# Side-chain swaps in a minibinder against a bacterial CBS domain-containing protein

The site on this bacterial CBS domain-containing protein posed a mixed chemical problem. A tyrosine, a proline and small alanines offered nonpolar surface, while an arginine lay among several glutamates. A binder had to cover the first group while accommodating both signs of charge in the second.

Target sequence: MPITEIANAPVVEVAPYATAEDAVRLMAHHHVGALVVTRENELVGMVTDRDITTAVVAEGRSLATTAVAEIMSPEPAFVRDHSGIMEVIQAMRRSKARRLPVVDEHLHPIAIVAADDLLLYLAKEIAYLGRAFSRGWEVERATKDAPG

Starting binder, a helical design of 66 residues: MKYYGLTMQEAAKILLADPNVSDDDKNYAAEIAVAEKKGEMSKLSPKMKRKAIELGKLAQEIKDNQ

A model of the two together, with the target as the first chain:
Amino acid sequence: MPITEIANAPVVEVAPYATAEDAVRLMAHHHVGALVVTRENELVGMVTDRDITTAVVAEGRSLATTAVAEIMSPEPAFVRDHSGIMEVIQAMRRSKARRLPVVDEHLHPIAIVAADDLLLYLAKEIAYLGRAFSRGWEVERATKDAPG
Amino acid sequence: MKYYGLTMQEAAKILLADPNVSDDDKNYAAEIAVAEKKGEMSKLSPKMKRKAIELGKLAQEIKDNQ
């Protein structure tokens, strides 16, 4: 299964020269907690609401005058649109990131995959497996629990 | 290091304030200025180093016309 079926698309982009205030407004308008930072349609960074909170707000810096380039995670780890779930999990572990950009064959960002999306997908797969064998489980539990 | 008499941080301030400078040049300027502030100019790609020279020249020309 390609990761694009799990990831959130379309991705919301922001320019490196944009302000942290611009980034916050984009996050609020699109109801997202992370943006990809692009230059000439190329992925150059990633910025999250946590990054802004910790690097700008908590530090007493101005949202209006702090550029996204100053606070972004530059050259972020990413995964390809054809990546499988295990490859994505391994990339998240290596990068210690809870979100990764998903790129197409031209390295243009098209989506963001989050650890929560993966957890939800895997939980659904576990539930489907459980339902597939639930009749067997129900018979086994009834036999064990029944006296006699 | 200076580019036509300007640091990249100085050049970026000039370029970002000018409405006639392209968004692409503003983006490069912002990124290179961050690298300069962090002392990471040596880590820039050859393309980015060439861009720094071009942006320094553009910023100096804008400054001279003000």

All structures were computed, and every verdict on binding came from a prediction of the interface, with nothing measured. Each variant was built from and compared with the best design up to that point, called the working design. Swaps were made only in the binder.

## Asp24→Asn, Lys26→Thr, Glu31→Leu

With asparagine in place of Asp24, threonine in place of Lys26 and leucine in place of Glu31, predicted affinity fell sharply. These helix 2 residues had touched the target's Glu40, Tyr17 and Pro16, respectively, and Glu31 had also formed a salt bridge with target Arg39. Leucine could not supply that charge, a possible cause, but the variant had no reliable pose to inspect. The starting design stayed.

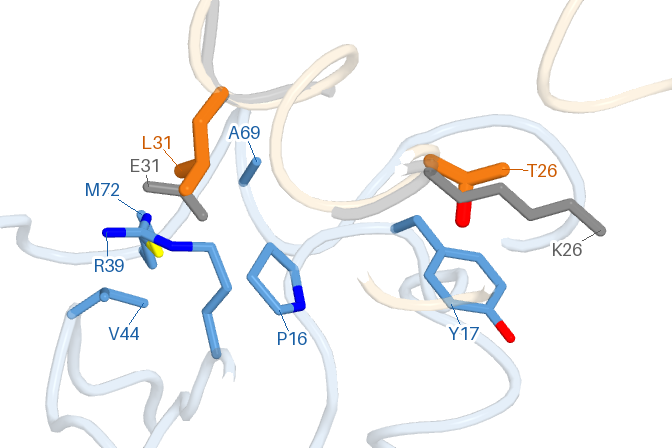
Leu31 and Thr26 laid onto the earlier pose near target Pro16, Tyr17 and Arg39, with old side chains gray, new ones orange and target residues blue. Here and below, any dashes link polar atoms that lie close in one sampled model; a bond that most other predictions lack is treated as absent in the text.

## Leu6→Ile, Asn27→Ser

With isoleucine in place of Leu6 and serine in place of Asn27, predicted affinity rose sharply. Loop position 6 made no lasting target contact in either form. On helix 2, Asn27 had rested against the target's Pro16, Tyr17 and Arg39 and hydrogen-bonded to the Tyr17 backbone. Serine kept only the Pro16 and Arg39 contacts. The smaller side chain may have let the helix settle better, though the contacts alone did not explain the gain. Both swaps entered the working design.

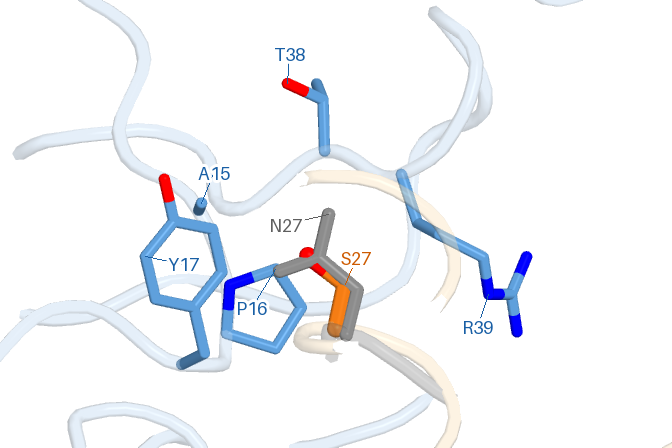
Serine in place of Asn27, beside target Pro16, Tyr17 and Arg39.

## Val21→Ile, Ala29→Val, Ile53→Glu

Isoleucine in place of Val21, valine in place of Ala29 and glutamate in place of Ile53 left predicted affinity about level. The positions lay in a loop, helix 2 and helix 3, respectively, and none engaged the target steadily before or after. The swaps were not kept.

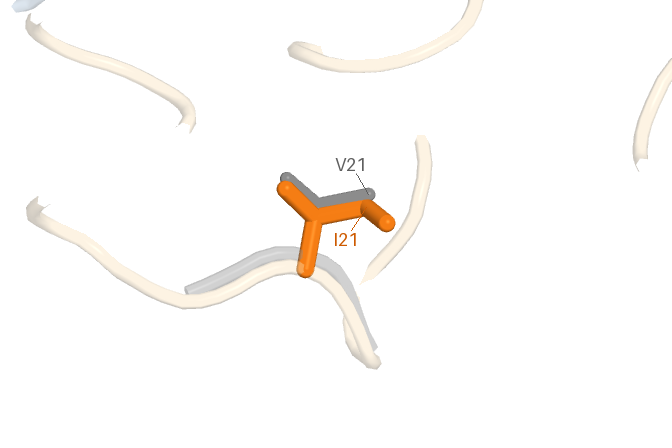
Isoleucine in place of Val21, with no target residue near enough to draw.

## Ser27→Asp, Tyr28→Lys, Ala30→His

Aspartate in place of Ser27, lysine in place of Tyr28 and histidine in place of Ala30 were predicted to impair binding severely. Ser27 had fitted against target Pro16 and Arg39, Tyr28 had hydrogen-bonded to target Glu40, and Ala30 had met target Tyr17. No dependable pose emerged, so crowding and misplaced charge along helix 2 remained conjectures.

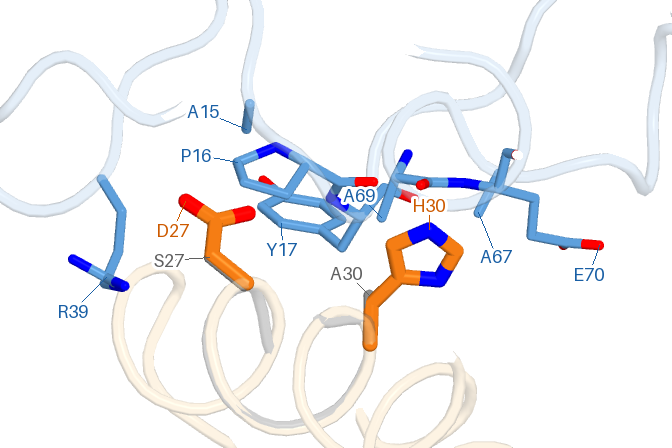
Asp27 and His30 laid onto the earlier pose near target Pro16, Tyr17 and Arg39.

## Ala12→Lys, Ile32→Leu, Ile53→Lys

Lysine in place of Ala12, leucine in place of Ile32 and lysine in place of Ile53 were predicted to improve binding. Ala12 on helix 1 had lacked a steady partner, whereas the long, positive lysine formed a salt bridge with target Glu70. Positions 32 and 53 stayed off the interface. Elsewhere, binder Asp24 gained a hydrogen bond to the backbone of target Glu40, and binder Lys47 gained a salt bridge with target Glu42. These polar contacts plausibly helped, although no swap was tested alone. All three joined the working design.

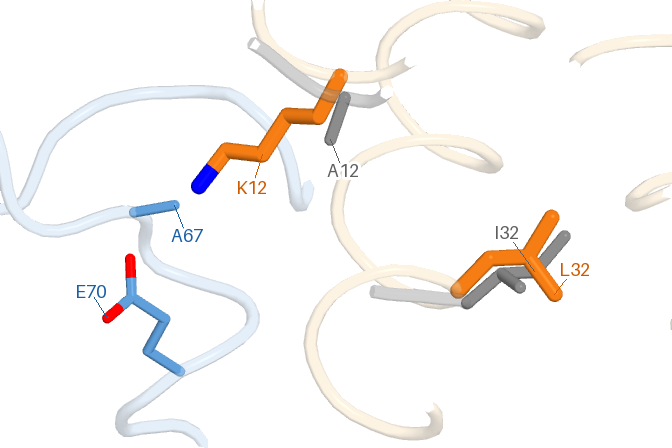
The Lys12 and Leu32 swaps, shown with target Ala67 and Glu70.

## Lys47→Gln, Met48→Ala

Glutamine in place of Lys47 and alanine in place of Met48 made predicted affinity fall steeply. From helix 3, Lys47 had bridged to the target's Glu40 and Glu42 despite the nearby positive Arg39, which Met48 had only grazed. Neither replacement held a target contact, and binder Tyr28 lost its hold on Glu40. The lysine's attractions had probably outweighed its repulsion. The working design was retained.

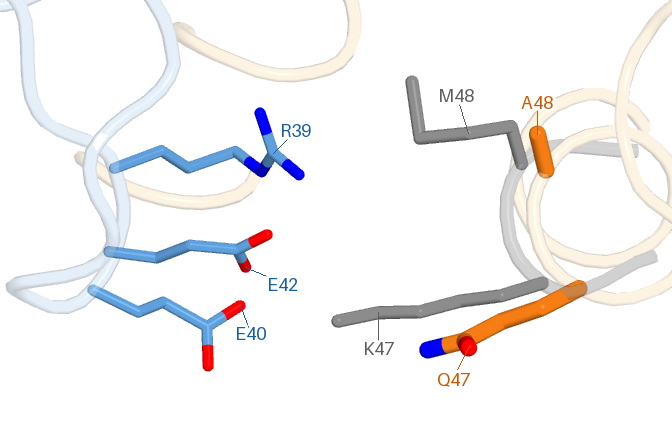
The Gln47 and Ala48 swaps, shown with target Arg39, Glu40 and Glu42.

## Ile6→Leu, Gln9→Glu, Ser42→Gly

This variant carried leucine in place of Ile6, glutamate in place of Gln9 and glycine in place of Ser42, and predicted affinity was essentially unchanged. Neither the two loop positions nor position 9 on helix 1 contacted the target consistently. The swaps were dropped, but the tolerance of Leu6 suggested that Ser27 had mattered more in the earlier pair.

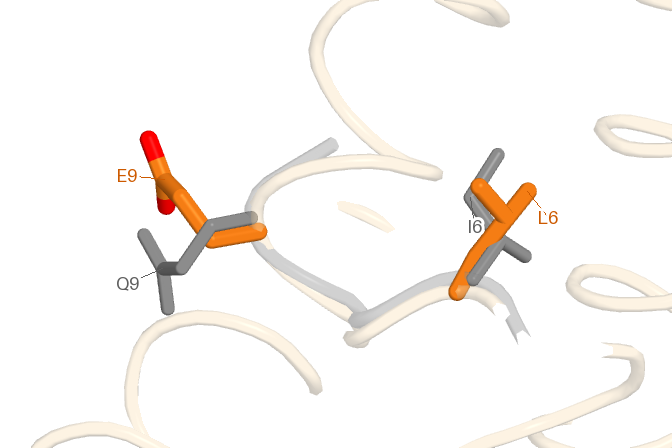
The Leu6 and Glu9 swaps, with no target residue in drawing range.

## Ile6→Leu, Leu16→Ala, Leu32→Ile

Leucine in place of Ile6, alanine in place of Leu16 and isoleucine in place of Leu32 brought a large fall in predicted affinity. Only Leu16, on helix 1, had touched the target, lying against Tyr17, and the shorter alanine lost that contact. Reduced nonpolar cover for the ring was the likeliest explanation, though the other swaps could have contributed.

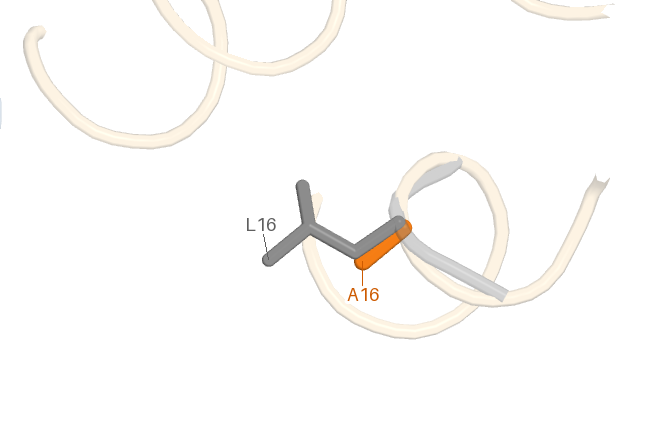
Alanine in place of Leu16, with the old binder laid onto the new pose and no target residue close enough to draw.

## Asp23→Glu, Glu31→Leu, Val34→Arg

A variant with glutamate in place of Asp23, leucine in place of Glu31 and arginine in place of Val34 was predicted to impair binding greatly. Along helix 2, Asp23 had hydrogen-bonded to target Tyr17, Glu31 had paired with target Arg39, and Val34 had covered target Ala69 and Glu70. Changed reach, charge or bulk could each have hurt, but the binder could not be placed with confidence.

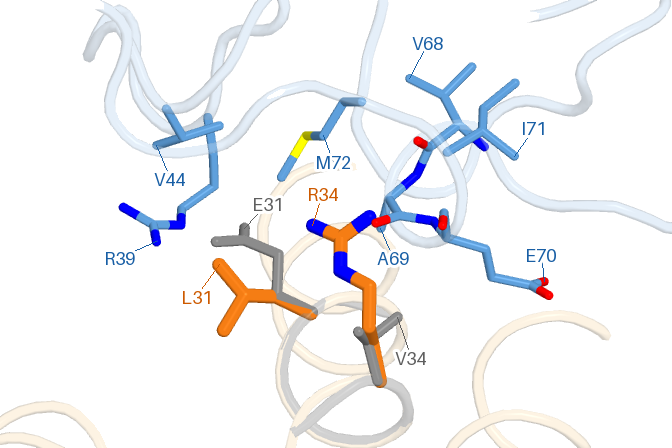
Leu31 and Arg34 laid onto the earlier pose near target Arg39, Ala69 and Glu70.

## Asp23→Gly, Ala30→Leu

With glycine in place of Asp23 and leucine in place of Ala30, predicted affinity fell far below that of the working design. Glycine lost the hydrogen bond to target Tyr17 and scarcely brushed that residue. Leu30 still met Tyr17 and also reached target Ala67 and Ala69, but binder Val34 lost Ala69 and binder Lys47 lost its bridge to target Glu40. The leucine may have gained its contacts by displacing others.

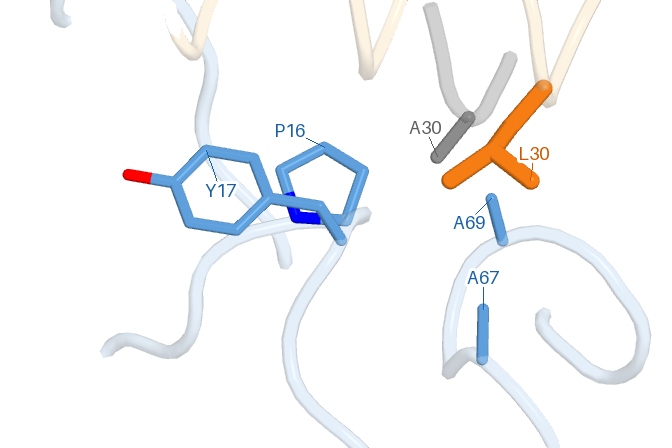
Leucine in place of Ala30, among target Pro16, Tyr17, Ala67 and Ala69.

## Ile6→Leu, Ser27→Asn

Restoring leucine in place of Ile6 and asparagine in place of Ser27 was predicted to impair binding heavily. Position 6 remained off the interface. Asn27 recovered its hydrogen bond to the target's Tyr17 backbone, and binder Glu31 gained packing against target Arg39. However, binder Asp24 lost its bond to the target's Glu40 backbone, and binder Lys47 lost its salt bridges. Asparagine's local gain seemed to cost a better fit elsewhere.

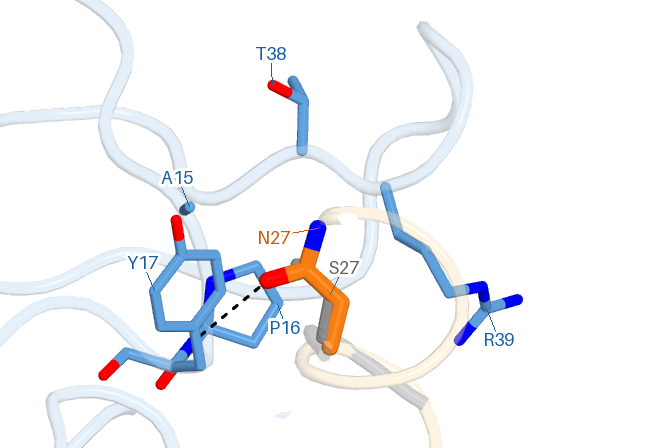
Asparagine in place of Ser27, beside target Pro16, Tyr17 and Arg39.

## Asp23→Met, Tyr28→Trp, Glu31→Trp

Methionine in place of Asp23, with tryptophan in place of both Tyr28 and Glu31, produced a steep fall in predicted affinity. The original residues had made polar contacts with target Tyr17, Glu40 and Arg39, respectively. Bulkier, largely nonpolar side chains probably suited those partners poorly, although the modelled arrangement was too uncertain to confirm it.

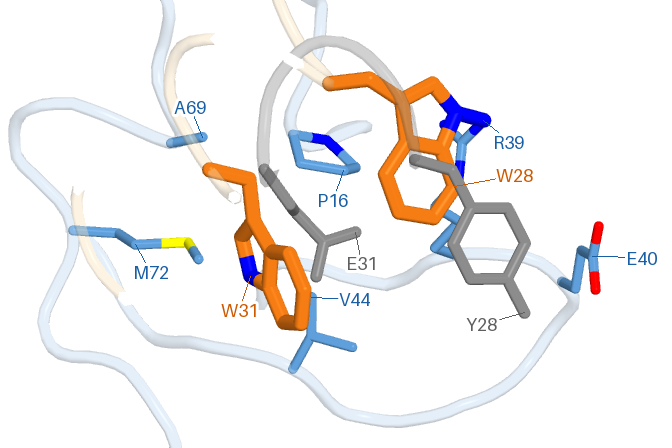
The Trp31 and Trp28 swaps, shown with target Pro16, Arg39 and Glu40.

## Leu16→Phe, Lys26→Met, Tyr28→Leu

Phenylalanine in place of Leu16, methionine in place of Lys26 and leucine in place of Tyr28 were together predicted to impair binding severely. Leu16 and Lys26 had both leaned on target Tyr17, while Tyr28 had lain against target Arg39 and Glu40. No trustworthy pose resulted. Altered shape around Tyr17 and loss of the Tyr28 hydroxyl were both candidate causes.

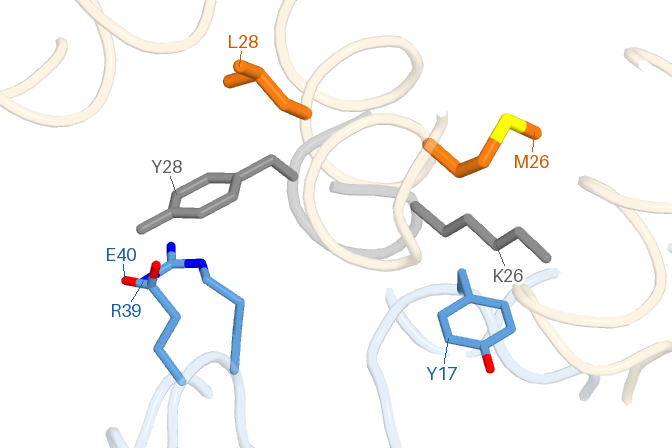
Met26 and Leu28 laid onto the earlier pose near target Tyr17, Arg39 and Glu40.

## Ser27→Asn, Lys47→Arg

When asparagine in place of Ser27 was combined with arginine in place of Lys47, predicted affinity fell sharply. Asn27 again bonded to the target's Tyr17 backbone. Arg47 kept the salt bridge with target Glu42 but not with Glu40, and binder Asp24 and Tyr28 lost their hydrogen bonds to Glu40. Both returns to Asn27 had thus coincided with poorer contact there, so arginine could not be blamed alone.

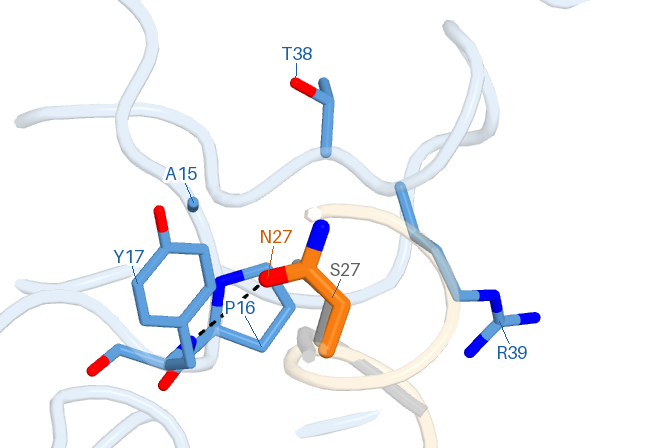
Asparagine in place of Ser27, shown with target Ala15, Pro16, Tyr17, Thr38 and Arg39.

## Lys26→Glu, Val34→Ala, Met48→Phe

For glutamate in place of Lys26, alanine in place of Val34 and phenylalanine in place of Met48, the prediction was greatly impaired binding. The swaps reversed a charge beside target Tyr17, shortened the side chain covering target Ala69 and Glu70, and added a ring near target Arg39. Without a credible pose, their effects could not be traced.

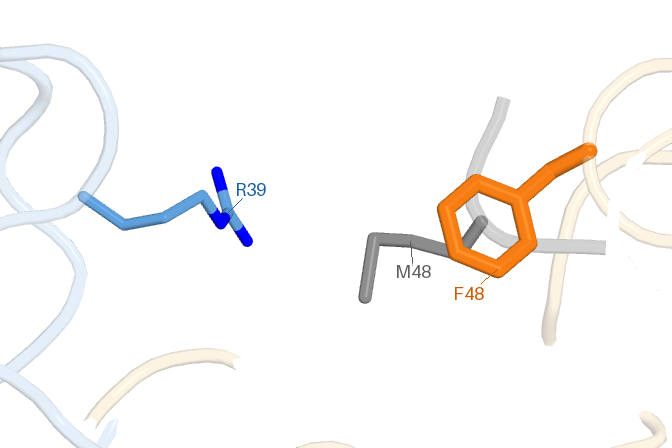
Phenylalanine in place of Met48, laid onto the earlier pose beside target Arg39.

## Asp24→Lys, Ala30→Asp

Lysine in place of Asp24 and aspartate in place of Ala30 caused a large fall in predicted affinity. Asp24 had sat near the like charge of target Glu40, but had also bonded to its backbone. Any benefit from reversing the charge may have been outweighed by disturbing that bond or pressing a carboxylate against target Tyr17 at position 30. The binder's placement was unresolved.

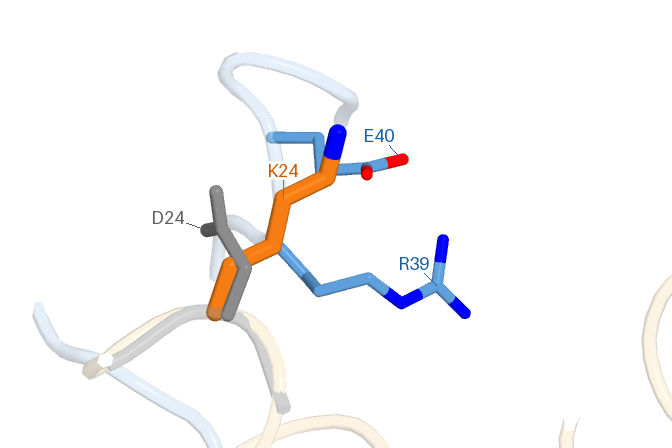
Lysine in place of Asp24, laid onto the earlier pose near target Arg39 and Glu40.

## Lys26→His, Ala30→Lys, Glu31→Lys

Histidine in place of Lys26, with lysine in place of both Ala30 and Glu31, was predicted to impair binding strongly. Positions 26 and 30 had touched target Tyr17, and Glu31 had balanced target Arg39. Crowding at the tyrosine and repulsion from the arginine were plausible, but no firm pose supported either.

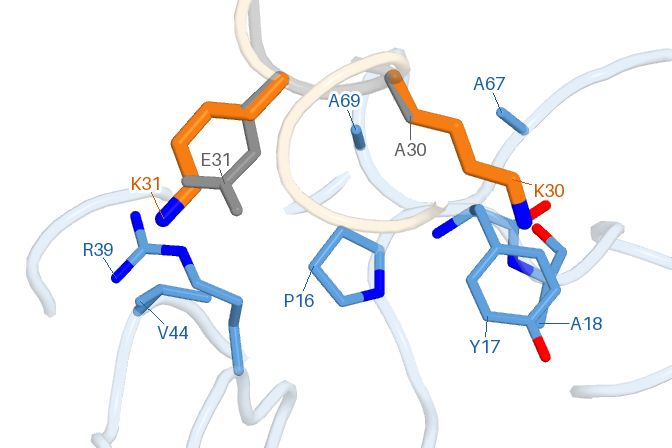
Lys31 and Lys30 laid onto the earlier pose near target Pro16, Tyr17 and Arg39.

## Leu16→Ile, Asp23→His, Ser27→Thr

With isoleucine in place of Leu16, histidine in place of Asp23 and threonine in place of Ser27, predicted affinity fell a long way. The old residues had gathered around target Pro16 and Tyr17. Isoleucine and threonine branch near the backbone and may have fitted poorly, while histidine may have disrupted the hydrogen bond to Tyr17. The model gave no reliable geometry to check.

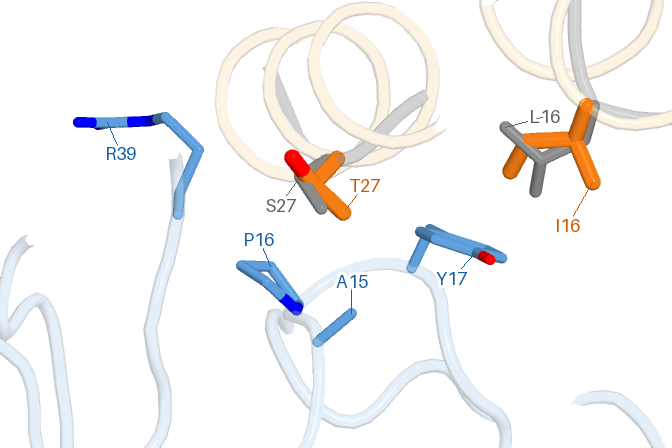
Thr27 and Ile16 laid onto the earlier pose near target Pro16, Tyr17 and Arg39.

## Asp24→Leu, Glu31→Asp, Lys47→Arg

Leucine in place of Asp24, aspartate in place of Glu31 and arginine in place of Lys47 were predicted to impair binding severely. The originals had engaged the target's Arg39, Glu40 and Glu42. Two swaps preserved charge but changed reach, and the third put a nonpolar group beside Glu40. Any of these could have mattered, as no convincing complex was obtained. The working design stood.

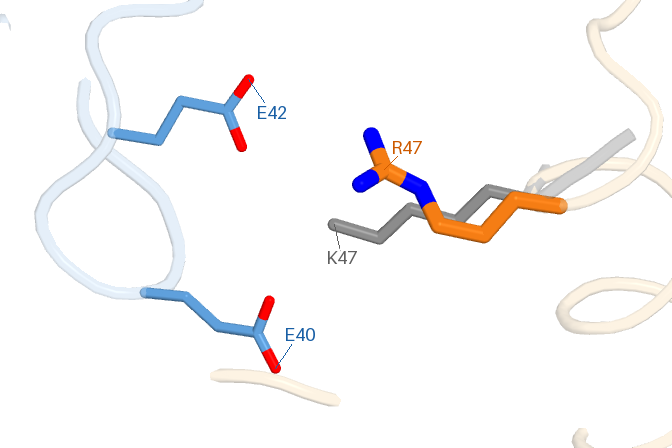
Arginine in place of Lys47, laid onto the earlier pose near target Glu40 and Glu42.

## The resulting design and the target's preferences

The best design was the variant that added Lys12, Leu32 and Lys53 to the earlier Ile6 and Ser27. Its interface was modelled with confidence, and its predicted affinity lay far above that of the starting binder.

Final sequence: MKYYGITMQEAKKILLADPNVSDDDKSYAAELAVAEKKGEMSKLSPKMKRKAKELGKLAQEIKDNQ

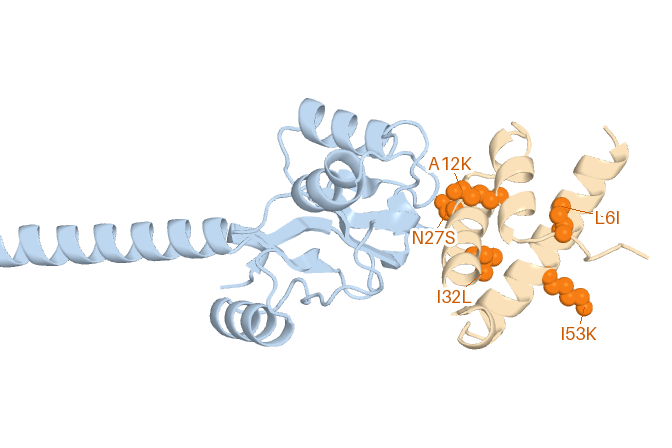
The whole final complex, with the target pale blue, the binder pale orange and side chains that differ from the start as orange spheres.

The predictions favored a binder that surrounded target Tyr17 with an aliphatic Leu16, a hydrogen-bonding Asp23, the long chain of Lys26 and a small Ala30. They preferred a compact Ser27 against target Pro16 and Arg39, and retained a nonpolar Val34 over target Ala69. Around this patch they favored complementary charges, with binder Glu31 facing target Arg39, binder Lys47 facing target Glu40 and Glu42, and binder Lys12 facing target Glu70. Binder Asp24 and Tyr28 added hydrogen bonds to Glu40.

Because swaps came in groups, these preferences remained inferences. Taken together, the predictions argued against enlarging positions 27 and 30, trimming the side chains around target Tyr17, removing paired charges, or accepting one new contact at the expense of the surrounding network.